# Mutating an antibody against a YdeI/OmpD-associated family protein

The target is a YdeI/OmpD-associated family protein from Lactobacillaceae: MSTAPLSSFEKNIPAVTELLAVDAELQTFFVALTPGYQREWARFIFGTKAQATKERHIEVMKTVFRAGYKSKRAYDSRPDK

The starting antibody Fv, numbered sequentially along each chain: VH: QVQLQESGPGLVKPSETLSLTCTVSGFSIGFRDFHWVRQAPGKGLEWLGVIDEDGIANYNTPFTSRLTISVDTSKNQFSLKLSSVTAADTAVYYCAREFGLYLDHWGQGTLVTVSS VL: EIVLTQSPDFQSVTPKEKVTITCRASQSTGKGLHWYQQKPDQSPKLLIKHISKLVSGIPSRFSGSGSGTDFTLTINSLEAEDAATYYCQQVHSDQLTFGQGTKLEIK

Predicted structure:
């Protein structure tokens, strides 16, 4: 995981949007998030070193969004696991 | 089984602060976003704002100077304060839970009248 | 800000009629267009999510369609209890907006 500040991932937000183009509902979900959530997801995906890790993190993001959560921390702690 | 209930004074004097609380049962408040929506008599729905699981609020733009939304996770409650009210703030106030960017559970609403 | 404009504002309807309500967005909402029903003196109730996905427990006479900026709620064979106000809703750039509402009354 990158230790770079969240602000440094602002430039990666459009790339997250493009990654979701194949699933219009998930893309809509991401675009509607506040910039704070969007930067967190961008760091989660683009702050990783290995391509295989990046691909796993993209699938995690999709899973979280399908469950209606805006953050990984809320999803991981959800009361109805 | 998720239920939301608004509570607070039904009458507020002009220039004072309108204060409401939403009590949530059947769901822990810290895991989804919660909204305030109001409806003036005979008018449409007006979104006021939202509070997220981290306690960070976002407001409808015209309300940014007057509106505060806060959360008390120990009581499973979130609240609304609207300052400097006028008769135009007379409305039914609803709290609602968000799921995936739509509002899937609503409180019954509480009428707040702003009158001298 | 995305403005949602509904049409018509008001419609008198007869039971058994097919009723169509439109919602036009000032820019694309993607799949993020949802519909609510509000009966007199009641809270709004989620009716349709993501343009066309009927919420569990909502009668099958309700359907939604559309894409991009133009969306439609249809009530096939109206019933008297469908007399209500209907709202479309979306979220864009941390702002949630409703359409102005469409009120249906029984003739």

All structures and outcomes here are computational predictions, untested by experiment.

## Step 1: Heavy-chain F99→S and light-chain G32→A

Heavy-chain F99 rests against target A67 and G68, while light-chain G32 grazes target T28. With both mutations installed, the antibody is predicted to be a far inferior binder, so the starting design stays. The variant cannot be placed confidently on the target. Losing the ring or crowding the glycine's space could be responsible.

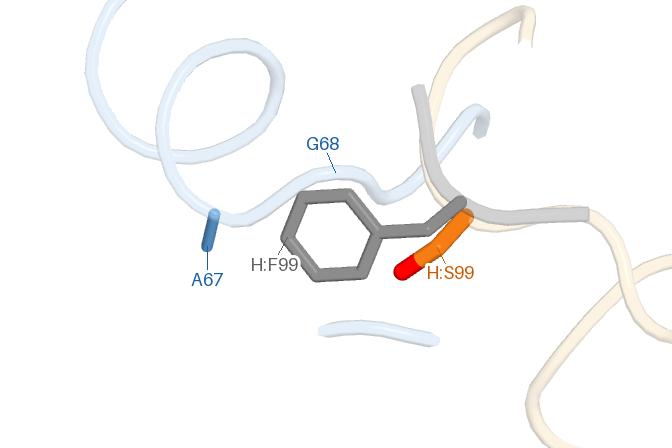
Heavy-chain F99→S beside target A67 and G68, with the old side chain gray, the new one orange and target residues blue. Throughout, dashed lines are the polar contacts of just the one model drawn; some don't hold up in repeat predictions, and the text doesn't count them.

## Step 2: Heavy-chain F31→N and light-chain V91→W

Heavy-chain F31 nestles among target A74, S77, R78 and P79, and light-chain V91 meets target A32. All told, the variant is predicted to bind more weakly and is dropped. Its position on the target is uncertain, and neither mutation can be singled out.

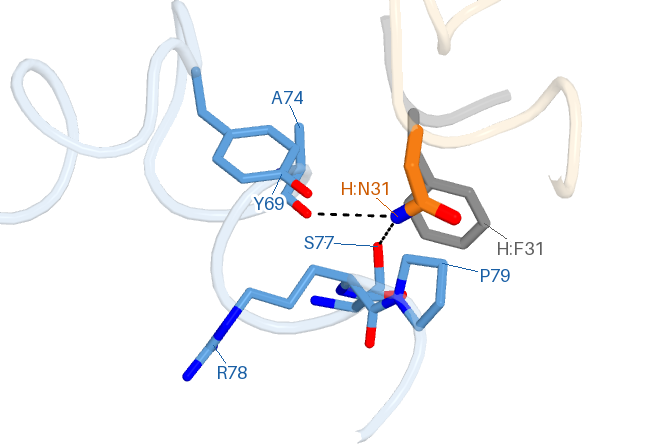
Heavy-chain F31→N beside target A74, S77, R78 and P79.

## Step 3: Heavy-chain E98→S

Heavy-chain E98 forms a salt bridge with target K70. The predicted outcome for binding is essentially no change, and glutamate stays. Serine makes no lasting contact, while heavy-chain L101 picks up target T28. The bridge may be dispensable because heavy-chain D33 also pairs with that lysine.

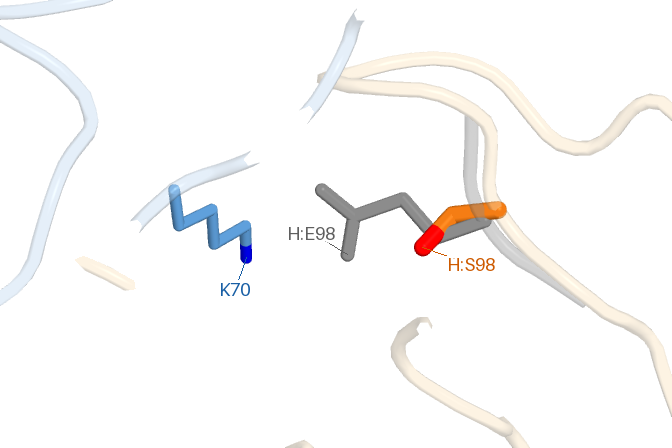
Heavy-chain E98→S beside target K70.

## Step 4: Light-chain T29→V and G30→F

Both original residues brush target T28. Set against the starting design, the variant is about equal in predicted binding and is not kept. Phenylalanine lies against target T28 and V31, but light-chain K31 loses target E25, perhaps offsetting the gain.

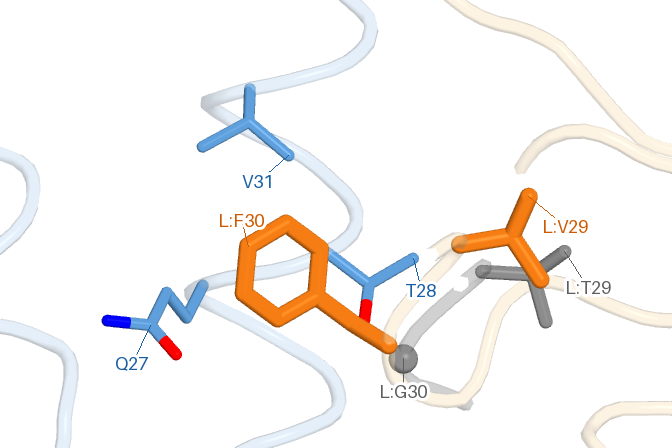
Light-chain T29→V and G30→F near target Q27, T28 and V31.

## Step 5: Heavy-chain R32→K and light-chain V91→M

Heavy-chain R32 hydrogen-bonds to the backbone of target A67 and G68 and leans on Y69. Light-chain V91 touches target A32. With both mutations installed, the antibody is predicted to be a far superior binder and becomes the best design so far.

Lysine keeps arginine's contacts, and methionine only skims target A32 and K70. Elsewhere, heavy-chain S28 gains contact with target P79, light-chain H92 meets target V31, and light-chain K53 settles against target E25. Heavy-chain D52 and E53 lose hydrogen bonds to target Y37. The benefit may come from a shift across the interface, though neither mutation can take sole credit.

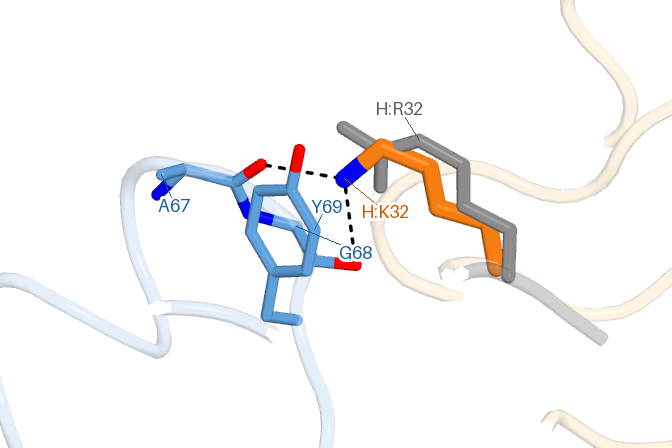
Heavy-chain R32→K beside target A67, G68 and Y69.

## Step 6: Light-chain K31→R and H92→V

Light-chain K31 touches target A24 and E25, and its backbone hydrogen-bonds to target T28. Light-chain H92 meets target V31. Overall, the variant is predicted to bind no differently and is set aside. Arginine reproduces lysine's contacts, while valine only grazes target T28 and A32, suggesting that histidine's contact is expendable.

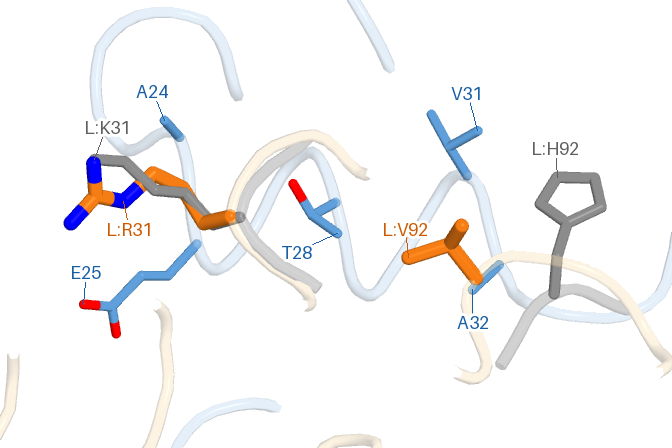
Light-chain K31→R and H92→V near target A24, E25, T28, V31 and A32.

## Step 7: Heavy-chain L101→H and light-chain D94→W

Heavy-chain L101 sits against target T28, F29 and A32. Light-chain D94 touches target T34 and forms a salt bridge with K70. The predicted outcome is a loss of binding, so neither mutation is kept.

Histidine hydrogen-bonds to the backbone of target F29 and trades T28 for L33, while tryptophan keeps target T34 but cannot form the bridge. A polar ring may suit this largely nonpolar patch poorly, although tryptophan's bulk could also be at fault.

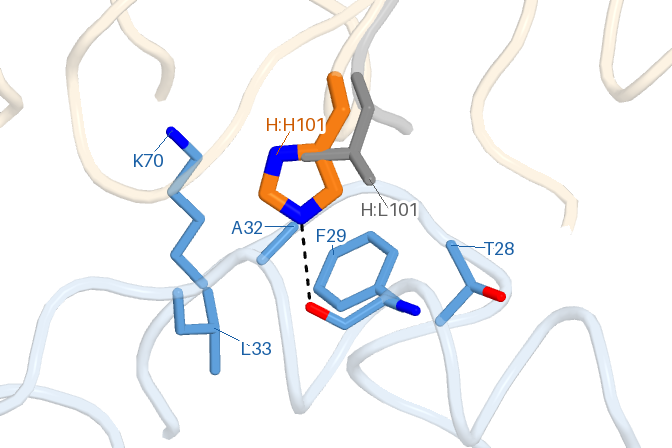
Heavy-chain L101→H among target T28, F29, A32 and L33.

## Step 8: Heavy-chain F31→S and light-chain G30→L

Heavy-chain F31 covers target A74, S77, R78 and P79, while light-chain G30 hardly reaches target T28. Against the best design so far, predicted binding is inferior, and the pair is dropped. Serine touches only target Y69, and leucine meets target T28 and V31. Since bulk at light-chain 30 is tolerated in step 4, the missing ring is the likelier cause.

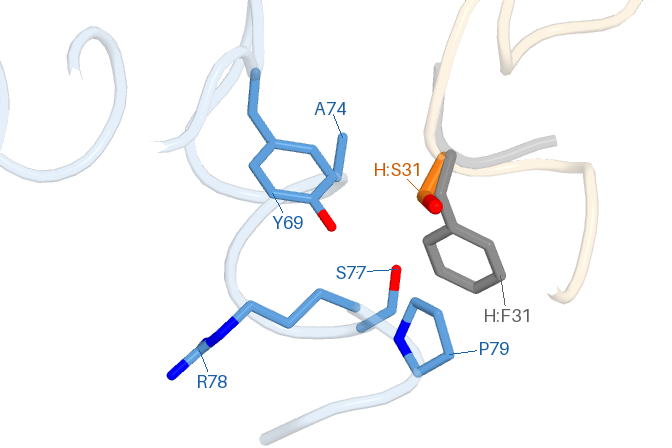
Heavy-chain F31→S beside target Y69, A74, S77, R78 and P79.

## Step 9: Light-chain M91→I

Light-chain M91, in CDR-L3, skims target A32 and K70. With isoleucine installed, the antibody is predicted to be a superior binder and becomes the best design so far. Isoleucine merely brushes target A32, so contacts do not explain the gain. Its less flexible side chain might steady the loop.

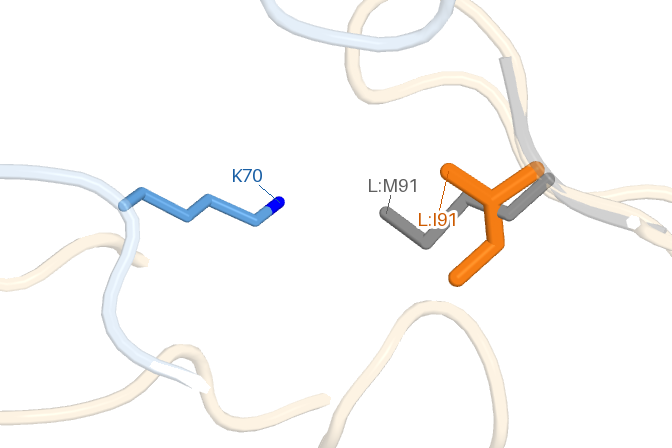
Light-chain M91→I near target K70.

## Step 10: Heavy-chain E53→Q and light-chain K31→I

Heavy-chain E53 touches target Y37, hydrogen-bonds to S71 and forms a salt bridge with R73. Light-chain K31 contacts target A24, E25 and T28. All told, the variant is expected to bind about as strongly and is not adopted.

Isoleucine preserves lysine's contacts. Glutamine switches partners, hydrogen-bonding to the backbone of target G68 and K70, which may compensate for the lost interactions.

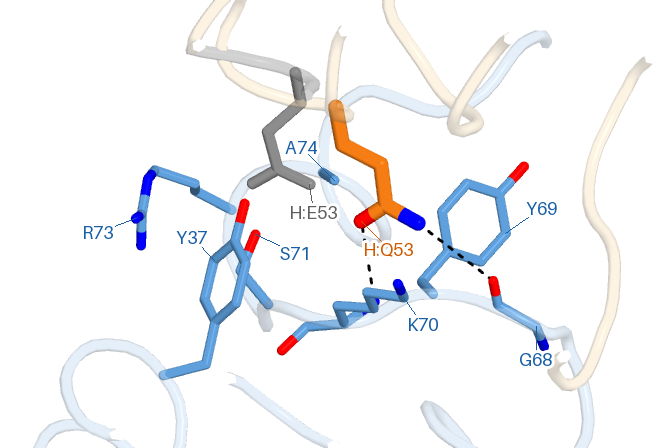
Heavy-chain E53→Q among target Y37, G68, K70, S71 and R73.

## Step 11: Heavy-chain D54→I

Heavy-chain D54 forms a salt bridge with target R73. The computed effect on binding is negligible, so aspartate stays. Isoleucine scarcely reaches the arginine, but heavy-chain E53 keeps its own bridge and adds contacts with target Y37 and A74, possibly covering the loss.

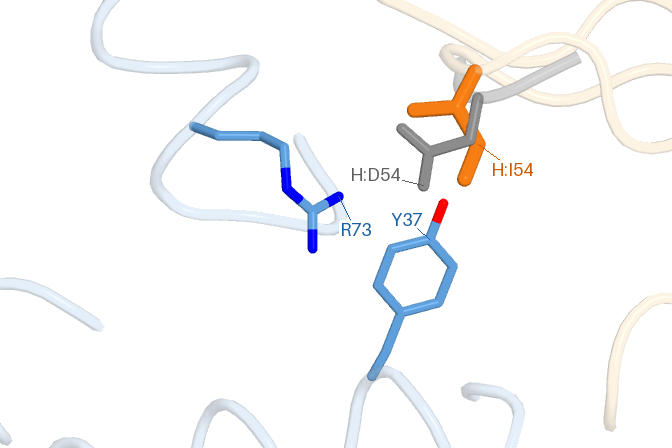
Heavy-chain D54→I beside target Y37 and R73.

## Step 12: Heavy-chain G30→R and F31→N

Heavy-chain G30 has no stable target contact, while its neighbor F31 lies on target A74, S77, R78 and P79. Compared with the best design so far, the variant has weaker predicted binding and is discarded.

Arginine finds no lasting partner. Asparagine hydrogen-bonds to target A74 and S77 and touches Y69 and P79, while heavy-chain E53 loses its bridge to target R73. Hydrogen bonds must compete with water and may be a poor substitute for a buried ring.

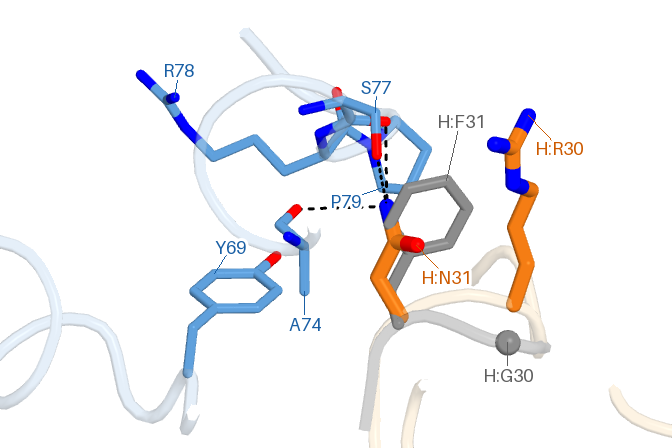
Heavy-chain G30→R and F31→N near target Y69, A74, S77 and P79.

## Step 13: Heavy-chain S28→F and light-chain H92→Q

Heavy-chain S28 touches target P79, and light-chain H92 touches target V31. With both mutations in place, the antibody is modelled as an inferior binder, and neither is kept. Glutamine hydrogen-bonds to the backbone of target V31, but phenylalanine makes no lasting contact. Heavy-chain F31 loses target A74 and heavy-chain E53 loses its salt bridge, so the pair may unsettle those loops.

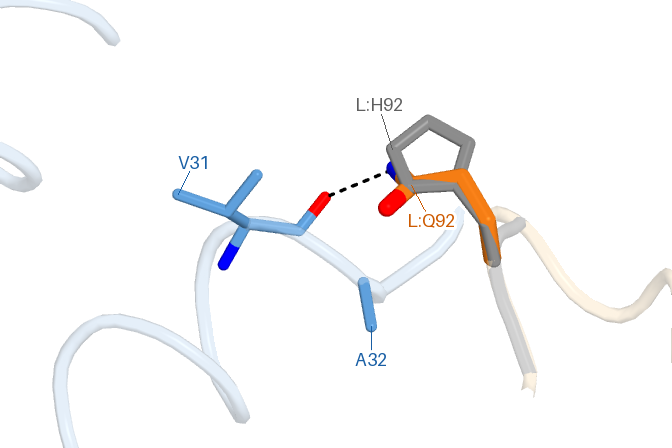
Light-chain H92→Q beside target V31 and A32.

## Step 14: Light-chain K31→I

Light-chain K31 lies along target A24 and E25, with a backbone hydrogen bond to T28. On balance, the variant is predicted to bind no differently, and lysine stays. Isoleucine keeps all these contacts, suggesting that they need no positive charge.

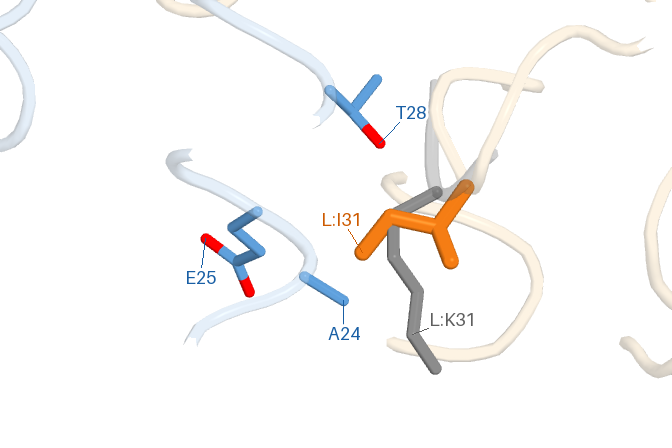
Light-chain K31→I beside target A24, E25 and T28.

## Step 15: Light-chain T29→S and G32→A

Both CDR-L1 residues lightly touch target T28. The predicted outcome is a large loss of binding, and the pair is rejected.

The replacements still graze that threonine, but CDR-L3 loses contacts with target V31, A32 and K70. Light-chain G32→A also features in step 1's large loss, which suggests there is little room for its methyl group, though it is not isolated in either step.

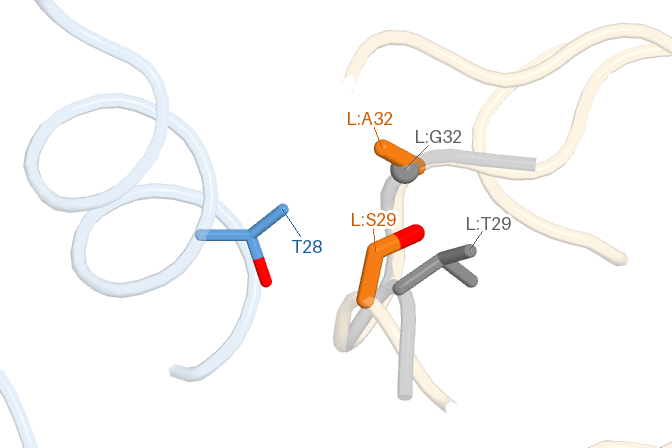
Light-chain T29→S and G32→A beside target T28.

## Step 16: Light-chain S93→N and D94→N

Light-chain S93 shares a backbone-to-backbone hydrogen bond with target A32, and light-chain D94 contacts target T34 and K70. Set against the best design so far, the variant is indistinguishable in predicted binding and is not kept. Only the salt bridge disappears, probably at little cost because heavy-chain D33 and E98 still pair with target K70.

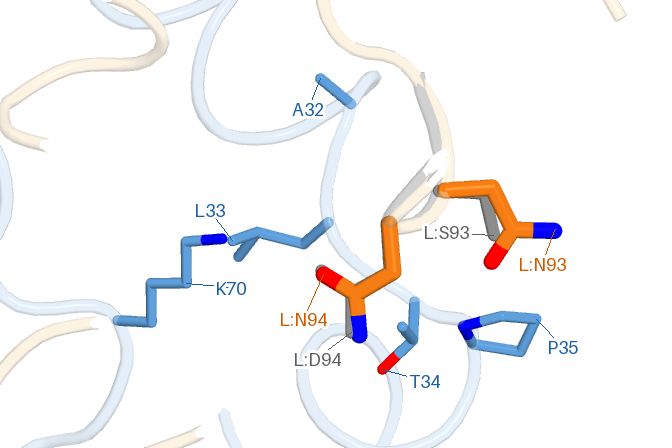
Light-chain S93→N and D94→N near target A32, T34 and K70.

## Step 17: Light-chain S93→N

Light-chain S93 holds target A32 through its backbone. With asparagine installed, the antibody is expected to be an equivalent binder, so serine stays. The hydrogen bond persists, presumably because it does not involve the side chain.

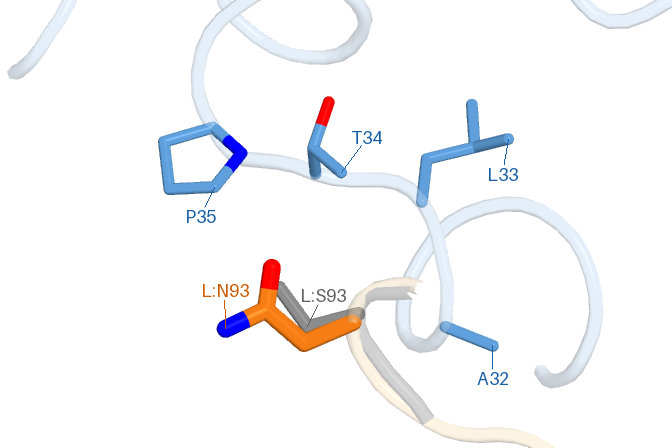
Light-chain S93→N beside target A32, L33, T34 and P35.

## Step 18: Light-chain H92→I

Light-chain H92 rests on target V31. All told, the variant is predicted to bind about equally, and histidine stays. Isoleucine gives up that contact and only brushes target A32, again suggesting that this side chain contributes little.

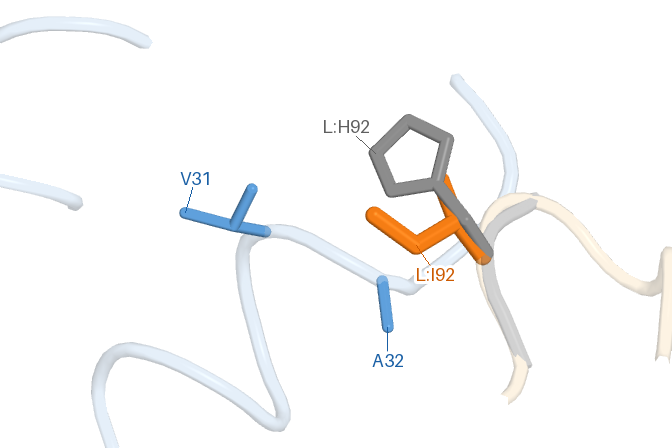
Light-chain H92→I beside target V31 and A32.

## The resulting design

The best design overall carries heavy-chain R32→K and light-chain V91→I, and is predicted to bind far more strongly than the starting antibody.

Its sequence: VH: QVQLQESGPGLVKPSETLSLTCTVSGFSIGFKDFHWVRQAPGKGLEWLGVIDEDGIANYNTPFTSRLTISVDTSKNQFSLKLSSVTAADTAVYYCAREFGLYLDHWGQGTLVTVSS VL: EIVLTQSPDFQSVTPKEKVTITCRASQSTGKGLHWYQQKPDQSPKLLIKHISKLVSGIPSRFSGSGSGTDFTLTINSLEAEDAATYYCQQIHSDQLTFGQGTKLEIK

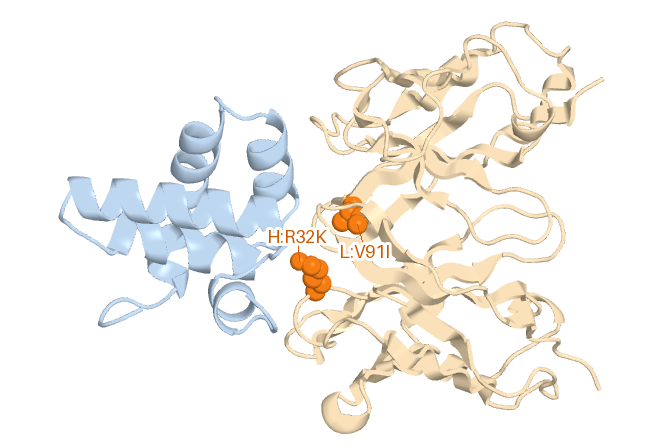
The final complex, with the target pale blue, the antibody pale orange and side chains that differ from the start as orange spheres.

## What this target wants from a binder

The predictions favor lysine at heavy-chain 32, bonded to the backbone of target A67 and G68, together with isoleucine at light-chain 91. Only isoleucine's advantage over methionine is shown in isolation.

They also favor hydrophobic anchors on the heavy chain: F31 against target A74 and S77 to P79, F99 against target A67 and G68, and L101 against target T28, F29 and A32. That evidence comes from paired mutations.

Acidic side chains complement target K70 and R73, with apparent redundancy: heavy-chain D54, heavy-chain E98 or light-chain D94 can each lose its charge at little predicted cost. Light-chain 31 and 93 hydrogen-bond through their backbones and accept the substitutions tried.

Above all, the predictions favor keeping glycine at light-chain 32 and avoiding polar replacements for the hydrophobic anchors, even ones that add hydrogen bonds.